# Reading a Nanobody Interface on a Small Cysteine-Rich Helical Protein

## The target and its site

The target was Cx9C motif-containing protein 4, mitochondrial, from a fungus of the class Agaricomycetes; the sequence used may be one domain of it. Proteins of this family are typically small helical hairpins held together by disulfide bonds.

Target sequence: MSQGTPKPSEPPCQAEACALQACLNKNTYSPDKCDQHLRKLYKCCQSMYDSTDGKGESTACPMQSVVLRWLKTHGESP

The binder was a nanobody, a single antibody domain of 114 residues that reaches its target mainly through three loops, CDR1, CDR2 and CDR3. Residues in both chains are numbered sequentially.

Starting binder sequence: DVQLQESGGGLVQAGGSLRLSCAASGSISDAVIVGWWRQAPGKEREFVARILFFFGDQLADSVKGRFTISIDSAENTLALQMNRLKPEDTAVYYCFAYDSGSYWGQGTQVTVSS

Predicted starting complex, target first:
Amino acid sequence: MSQGTPKPSEPPCQAEACALQACLNKNTYSPDKCDQHLRKLYKCCQSMYDSTDGKGESTACPMQSVVLRWLKTHGESP
Amino acid sequence: DVQLQESGGGLVQAGGSLRLSCAASGSISDAVIVGWWRQAPGKEREFVARILFFFGDQLADSVKGRFTISIDSAENTLALQMNRLKPEDTAVYYCFAYDSGSYWGQGTQVTVSS
Repeated sequence: MSQGTPKPSEPPCQAEACALQACLNKNTYSPDKCDQHLRKLYKCCQSMYDSTDGKGESTACPMQSVVLRWLKTHGESP
Repeated sequence: DVQLQESGGGLVQAGGSLRLSCAASGSISDAVIVGWWRQAPGKEREFVARILFFFGDQLADSVKGRFTISIDSAENTLALQMNRLKPEDTAVYYCFAYDSGSYWGQGTQVTVSS
């Protein structure tokens, strides 16, 4: 997969995590303004876990169980 | 949905210390943000301290160097260590969590006497 190709020194989903962090820094008192960035990050993390049968890892991603729980609660399926 | 309960508030002399704790019904380390806000009577709620799971901790300038925020994963609690307390720190302190919705505790009163 070459779209937005990650470099070997960059963890999977790093771009999405950086976008979320930037949004949260701008919206200290209103983090719900950053929900779309959180969703994008967790969807990226879900794709990474799915493609690696749950064996992939990234410092930008929470554990798979957290991602699945969050996506399930917000109307997303794994 | 996270339920949060604060404890550890009370009356303390200026210069003293208190440690606040916040117990969570869900795993506190799963949240995107956990932190503390405070509100004095008749004033706006203000930010005190927060932890972002991918960025680390952040404290308001007014408490930097005096307050420390931490997570106890074994107890599943968020803590706020408050040192060198001032009367200006008197407020209701609220535990806060964000994982796509914002969740607030009921608050614990901290009163600092001069």

The modelled site on the target combined greasy and polar surface. Its helices offered apolar residues such as Ala17, Leu20, Leu24, Leu38 and Leu41, with the acids Asp32 and Asp35 close by in sequence. The loop from Thr59 to Pro62 added a small, mostly apolar patch, and a later helix supplied Arg69, Trp70 and His74. A good partner would therefore need apolar side chains of the right size as well as a few well-placed polar groups.

Every structure and every binding change described here was computed, and none was checked by experiment. Each mutant was compared with the baseline, meaning the best design so far, which at the outset was the starting binder.

## Opening positions on the three loops

With Asp99Leu in place, the binder was predicted to match the baseline. The edit replaced a negatively charged side chain in CDR3 with an apolar one of similar size. Neither version gave a reliable modelled placement on the target, so there were no contacts from which to explain the result. The baseline stayed as it was.

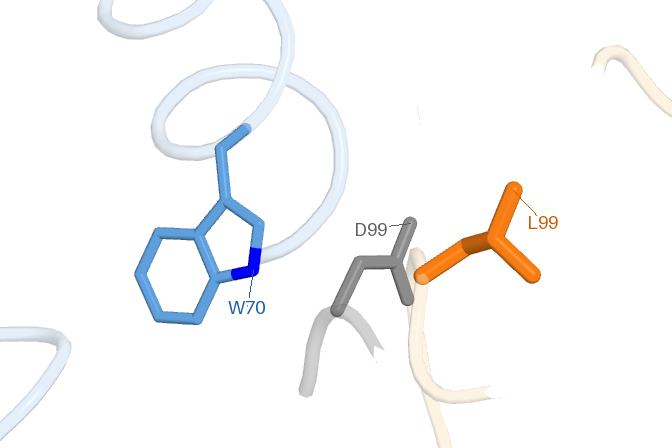
Close-up of Asp99Leu near the target's Trp70, with the old side chain in gray, the new one in orange and the target's residue in blue. Only one of the repeated predictions is pictured each time, with dashes for its possible hydrogen bonds; some don't hold up in repeat predictions, and the text doesn't count them.

The predicted annotation for Phe54Ile was affinity-neutral. Position 54 lies in CDR2, and the edit exchanged a flat aromatic ring for a smaller, branched apolar side chain. The binder's placement was again too uncertain, before and after, to say what either residue touched. The starting binder remained the baseline.

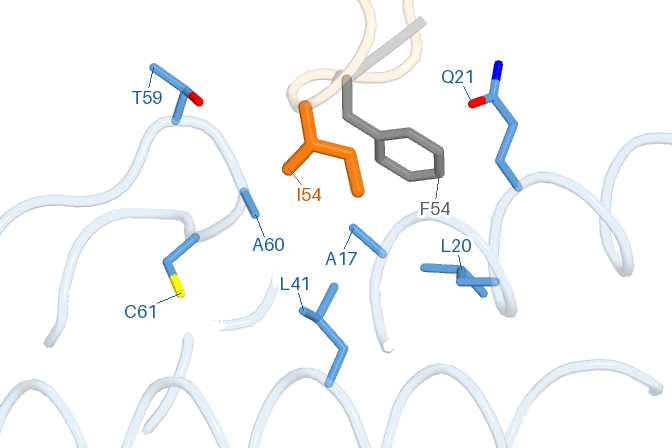
Close-up of Phe54Ile, with target residues including Leu20, Leu41, Ala60 and Cys61.

The Ser29His mutant, set against the baseline, was predicted to be a stronger binder of the target. The edit put a larger, ring-bearing side chain in CDR1 in place of a small hydroxyl-bearing one. His29 itself made no lasting contact with the target in the model, so the contacts do not explain the gain. Ser29His was carried forward, and with this new baseline the model was settled enough for contacts to be read.

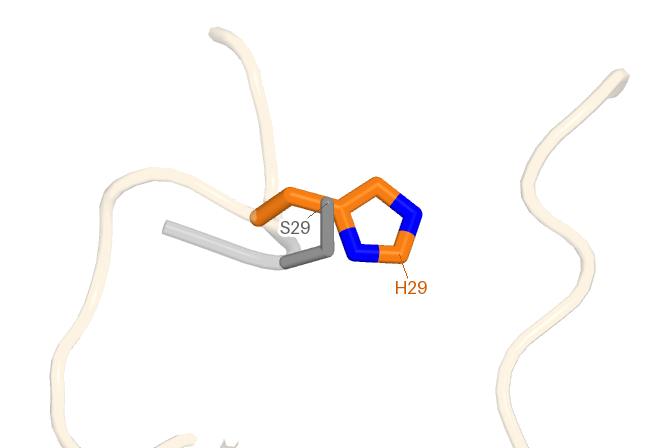
Close-up of Ser29His in CDR1, with no target residue near enough to be drawn.

## CDR2: positions 55 and 54

Following Phe55Tyr, the binder–target complex was predicted to show unchanged binding. In the baseline, Phe55 lay against the target's Ala17 and Gln21; Tyr55 kept Gln21 but lost Ala17. Two neighboring contacts also disappeared, that of the binder's Leu52 with the target's Leu24 and that of Phe54 with Pro62. Tyrosine keeps the aromatic ring and adds a hydroxyl, and that likeness may be why the swap was tolerated. The edit was not carried forward.

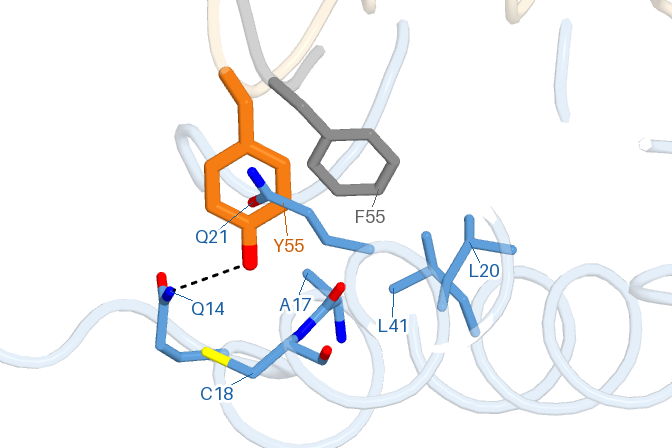
Close-up of Phe55Tyr, with target residues including Ala17, Leu20 and Gln21.

With Phe54Tyr in place, the binder plausibly bound the target as well as the baseline did, by prediction. Phe54 had rested on the target's Leu41, Ala60 and Pro62. Tyr54 held on to Pro62 and picked up Cys61, but left Leu41 and Ala60. One apolar patch was thus partly traded for another, with an aromatic ring present throughout, which is consistent with a neutral result. The baseline kept Phe54.

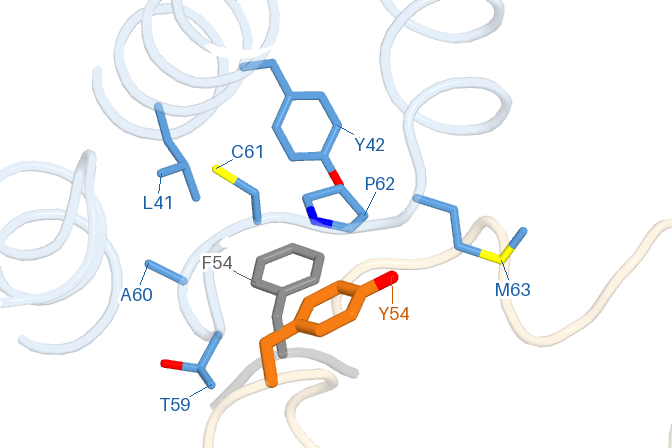
Close-up of Phe54Tyr, with target residues including Leu41, Ala60, Cys61 and Pro62.

## CDR3: positions 100 and 98

With Ser100Asn in place, the binder was predicted to underperform the baseline. Ser100, a small residue in CDR3, had sat against the target's His74. With asparagine there, the model no longer settled on a reliable placement, so that contact could not be counted on. Asparagine is polar like serine but larger, and the added size may not have suited the space beside His74. Ser100 was retained.

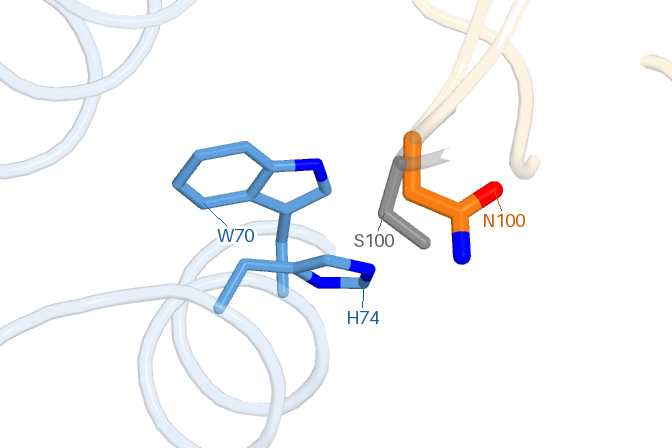
Close-up of Ser100Asn beside the target's Trp70 and His74.

The predicted annotation for Tyr98Ile was affinity-reducing. Tyr98 had done two jobs in the baseline: it lay against the target's Pro31, Asp32 and Leu38, and it formed a hydrogen bond with Asp35. Isoleucine is apolar and has neither an aromatic ring nor a hydroxyl, so it could not replace both roles. The mutant's placement was no longer reliable, and Tyr98 stayed.

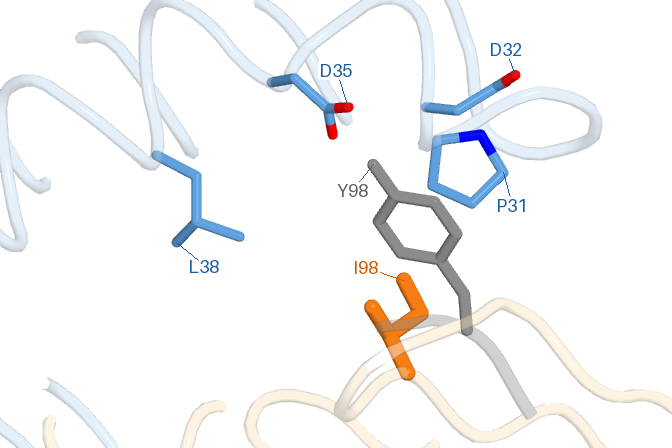
Close-up of Tyr98Ile, with the target's Pro31, Asp32, Asp35 and Leu38.

The Ser100Arg mutant, set against the baseline, was predicted to be a weaker binder of the target. Here the small serine beside the target's His74 gave way to a long, positively charged side chain. The modelled placement again became unreliable. Arginine differs from asparagine in charge, but both are bulkier than serine, so size remains a plausible common cause. The edit was dropped.

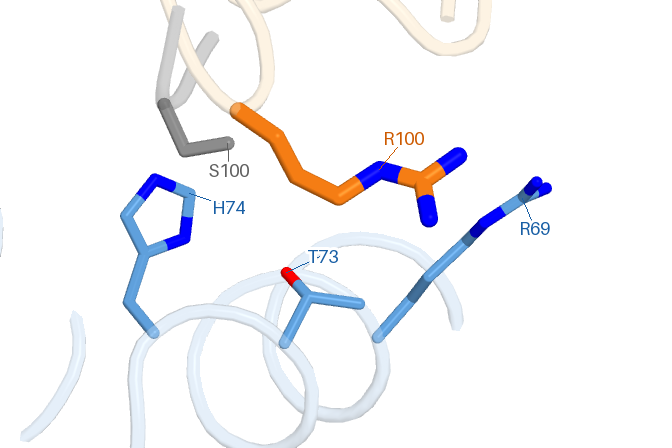
Close-up of Ser100Arg, with the target's Arg69, Thr73 and His74.

Following Ser100Asp, the binder–target complex was predicted to show impaired binding. This edit brought a negative charge to the same spot, and the contact with the target's His74 was again lost along with a dependable placement. Negative, positive and neutral replacements had now all fared worse than serine at this position. That pattern fits a preference for a small side chain better than a preference for any one charge. The baseline was unchanged.

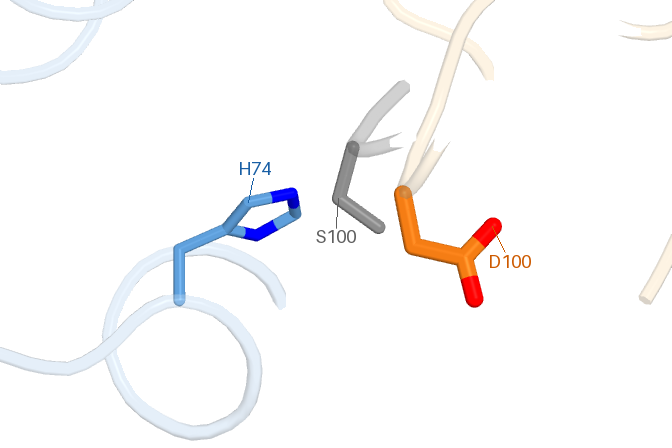
Close-up of Ser100Asp beside the target's His74.

With Tyr98Lys in place, the binder plausibly bound the target worse, by prediction. The edit removed the ring that had lain against the target's Pro31, Asp32 and Leu38, and with it the hydrogen bond to Asp35. Lysine's positive charge might seem suited to a surface containing two acids, yet the mutant had no reliable placement. Charge alone apparently did not make up for the missing aromatic ring. Tyr98 was kept.

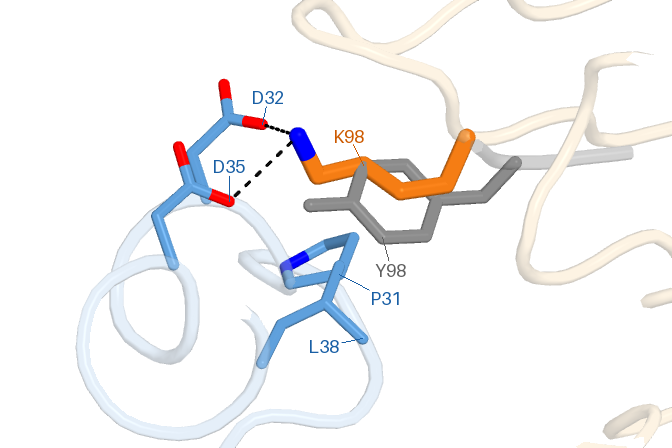
Close-up of Tyr98Lys, with the target's Pro31, Asp32, Asp35 and Leu38.

With Tyr98Met in place, the binder was predicted to underperform the baseline. Methionine is long, flexible and apolar, so it might have been expected to cover Pro31 and Leu38 on the target. Instead the placement became unreliable, as it had with isoleucine and lysine. What the three replacements shared was the absence of tyrosine's hydroxyl-bearing ring, which probably mattered here. The edit was not adopted.

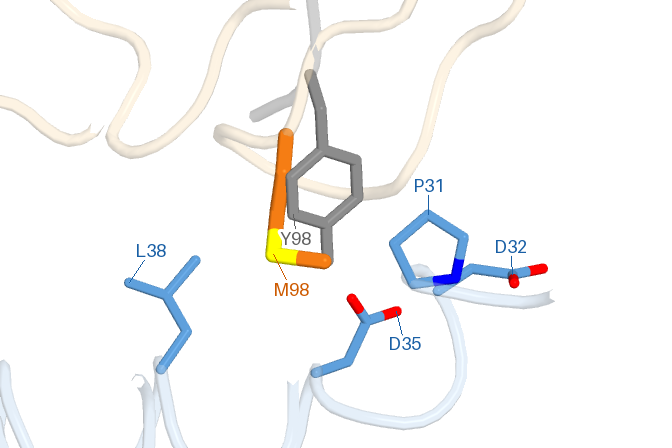
Close-up of Tyr98Met, with the target's Pro31, Asp32, Asp35 and Leu38.

## CDR2: position 54 revisited

The predicted annotation for Phe54Leu was affinity-enhancing. Phe54 had touched the target's Leu41, Ala60 and Pro62. Leu54 kept Ala60 and Pro62, gained Cys61 and let go of Leu41, while the binder's Leu52 lost its contact with Leu24. A compact apolar side chain may simply suit this small loop patch better than a ring. The edit was carried forward, so the baseline now held Ser29His and Phe54Leu.

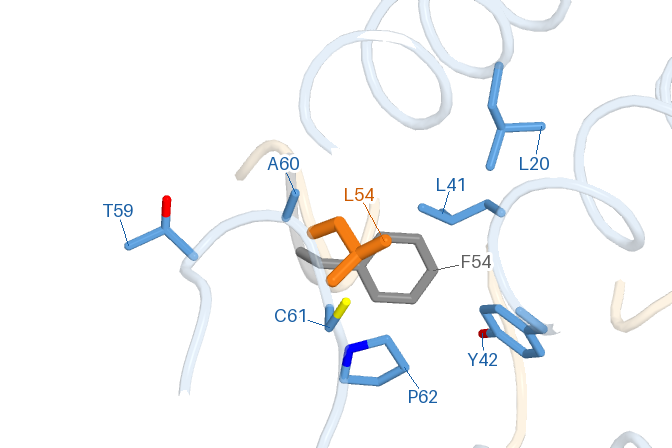
Close-up of Phe54Leu, with target residues including Leu41, Ala60, Cys61 and Pro62.

The Leu54Trp mutant, set against the baseline, was predicted to be a weaker binder of the target. Trp54 still met Ala60 and Pro62, and it reached Leu20, Leu41 and Tyr42 on the target's helices, though it gave up Cys61. A wider spread of contacts therefore did not bring better predicted binding. The likeliest reason is bulk, since tryptophan is far larger than leucine. Leu54 was retained.

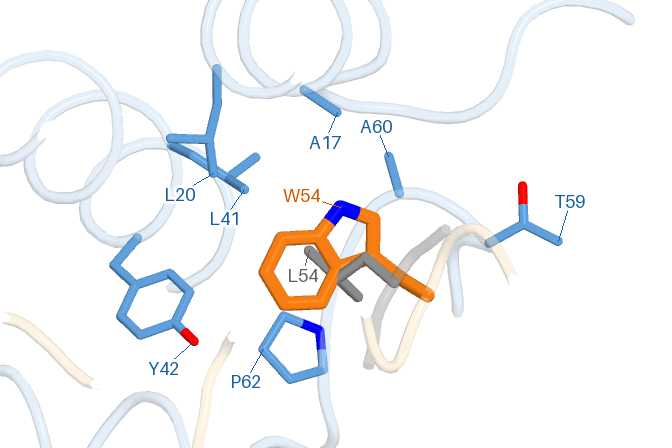
Close-up of Leu54Trp, with target residues including Leu20, Leu41, Tyr42, Ala60 and Pro62.

## CDR1: position 33

Following Ile33Phe, the binder–target complex was predicted to show greatly improved binding. Ile33 had lain against the target's Leu24; Phe33 kept that contact and added Pro31. The change had costs elsewhere, as the binder's Trp37 lost its contact with Thr28 and Arg50 lost a hydrogen bond to Asn25. The larger aromatic side chain probably covered more of this apolar surface, and in the prediction the gain outweighed those losses. The baseline now held Ser29His, Phe54Leu and Ile33Phe.

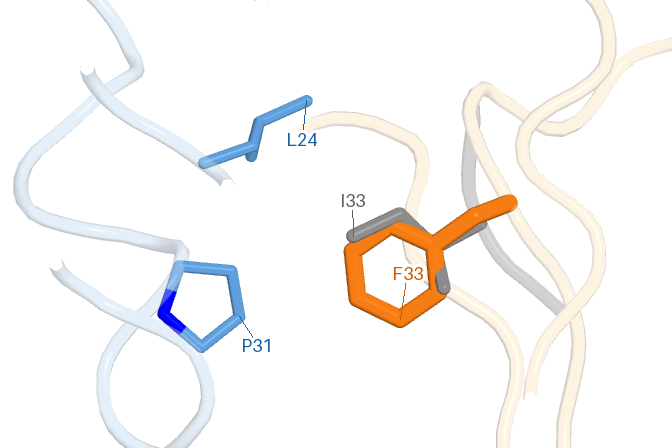
Close-up of Ile33Phe against the target's Leu24 and Pro31.

## CDR2: positions 55 and 52

With Phe55Gly in place, the binder plausibly bound the target much worse, by prediction. In the current baseline, Phe55 lay against the target's Ala17, Leu20 and Gln21. Glycine has no side chain with which to cover that surface, and the model lost its reliable placement. Alongside the neutral result for tyrosine at this position, this suggests that a large aromatic side chain was doing real work here. Phe55 stayed.

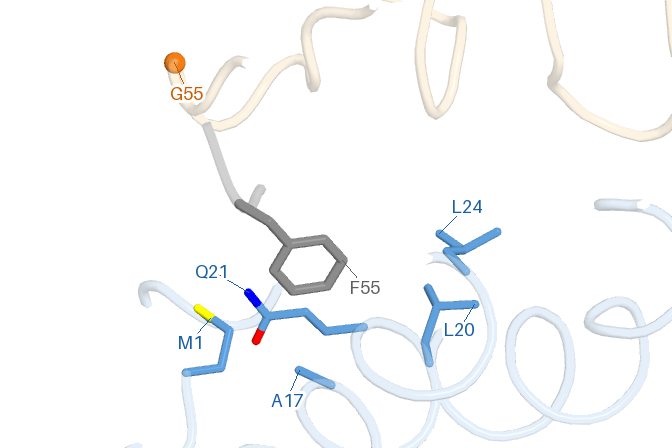
Close-up of Phe55Gly, the mutant laid onto the earlier design's pose, with target residues including Ala17, Leu20, Gln21 and Leu24.

With Leu52Ile in place, the binder was predicted to match the baseline. Both side chains rested on the target's Leu24, as might be expected of two apolar residues of equal size. Some CDR3 contacts shifted: the side chain of Tyr98 moved its hydrogen bond from the backbone of Pro31 to that of Asp32, Phe96 lost Pro31, and Ser100 lost Trp70. These changes had no clear net effect on the prediction. The baseline kept Leu52.

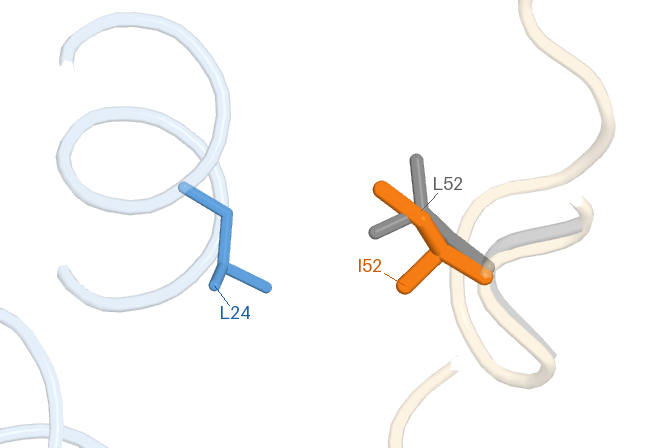
Close-up of Leu52Ile against the target's Leu24.

## CDR3: positions 99 and 100

The predicted annotation for Asp99Met was affinity-reducing. The backbone of residue 99 formed a hydrogen bond with the target's Trp70 both before and after, so that link survived. The damage appeared next door: Ser100 lost its hydrogen bond to Asp35 and its packing against Trp70 and His74, gaining only a backbone hydrogen bond to His74. Exchanging a charged side chain for a longer apolar one may have disturbed its neighbor. Asp99 was kept.

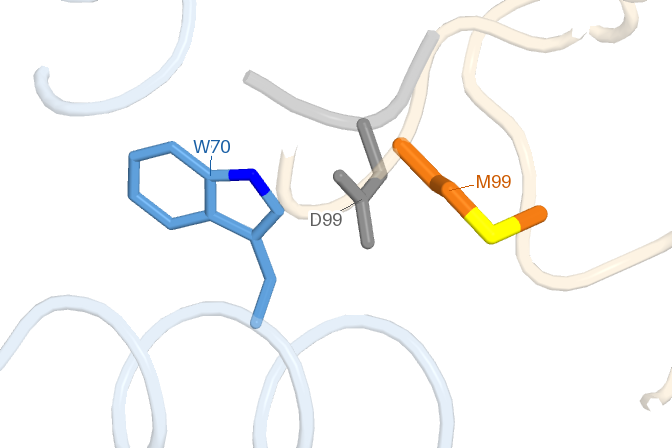
Close-up of Asp99Met beside the target's Trp70.

The Ser100Asp mutant, now tested in the improved baseline, was predicted to be a weaker binder of the target. Ser100 had formed a hydrogen bond with the target's Asp35 and lain against Trp70 and His74. Asp100 lost all of these, touching Thr73 instead and forming a backbone hydrogen bond to His74. The placement was readable this time, but the outcome agreed with the earlier test of the same edit. Aspartate's greater size again offers a plausible reason, and Ser100 remained.

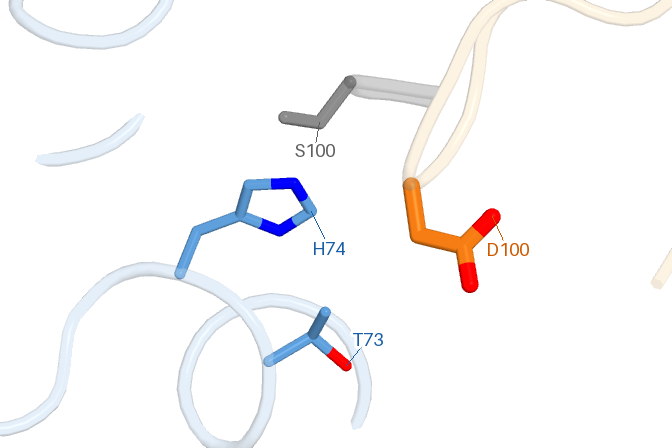
Close-up of Ser100Asp, the old binder laid onto the new pose, with the target's Thr73 and His74.

## The assembled interface

The best design overall was the baseline carrying Ser29His, Phe54Leu and Ile33Phe, predicted to bind far better than the starting binder.

Final binder sequence: DVQLQESGGGLVQAGGSLRLSCAASGSIHDAVFVGWWRQAPGKEREFVARILFLFGDQLADSVKGRFTISIDSAENTLALQMNRLKPEDTAVYYCFAYDSGSYWGQGTQVTVSS

Its modelled placement was confident. Besides the contacts already described, Asp30 formed a salt bridge with the target's Arg69, Val32 lay against Leu38, and Gln58 formed a hydrogen bond with Asn25. The framework residues Trp37 and Phe47 rested on Tyr29, and Phe47 also touched Thr28. None of these five binder positions was varied, so their individual importance remained untested.

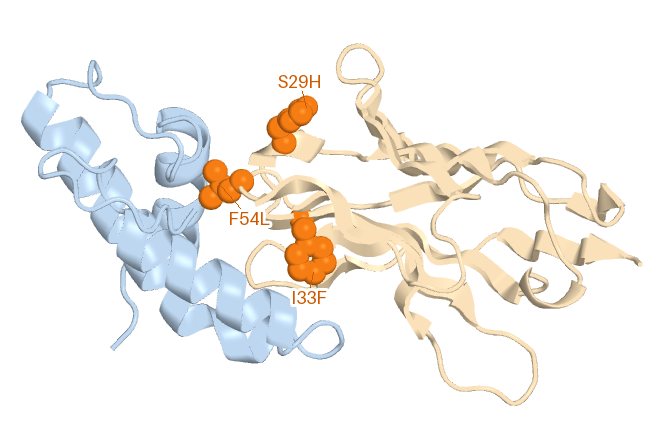
The whole final complex, with the target in pale blue, the binder in pale orange and the side chains changed by Ser29His, Ile33Phe and Phe54Leu as orange spheres.

## What this target wants from a binder

The predictions favored apolar side chains matched in size to separate patches. Position 33 did best with phenylalanine, against the target's Leu24 and Pro31. Position 55 called for a large aromatic residue over Ala17, Leu20 and Gln21: tyrosine was tolerated, whereas glycine was strongly disfavored. Position 52 accepted leucine or isoleucine against Leu24.

At position 54, leucine was favored beside Ala60, Cys61 and Pro62. Tyrosine merely equaled phenylalanine, and tryptophan fell behind leucine despite its broader reach. Isoleucine also equaled phenylalanine, but in a binder whose placement was unclear, so that comparison says little about fit.

In CDR3, the predictions favored tyrosine at position 98, where a ring and a hydroxyl together served Pro31, Leu38 and Asp35. Isoleucine, lysine and methionine were all disfavored. Position 100 favored small, polar serine near Asp35, Trp70 and His74, and every larger replacement tried was worse, whatever its charge.

Two lessons are less certain. Asp99 appears worth keeping, since methionine was disfavored, but leucine was neutral in the starting binder, where no contacts could be read. His29 was favored without any contact to explain it. For a new design against this site, the predictions advise keeping the aromatic residues at 33, 55 and 98, keeping position 100 small, and avoiding excess bulk at position 54, even where it appears to add contacts.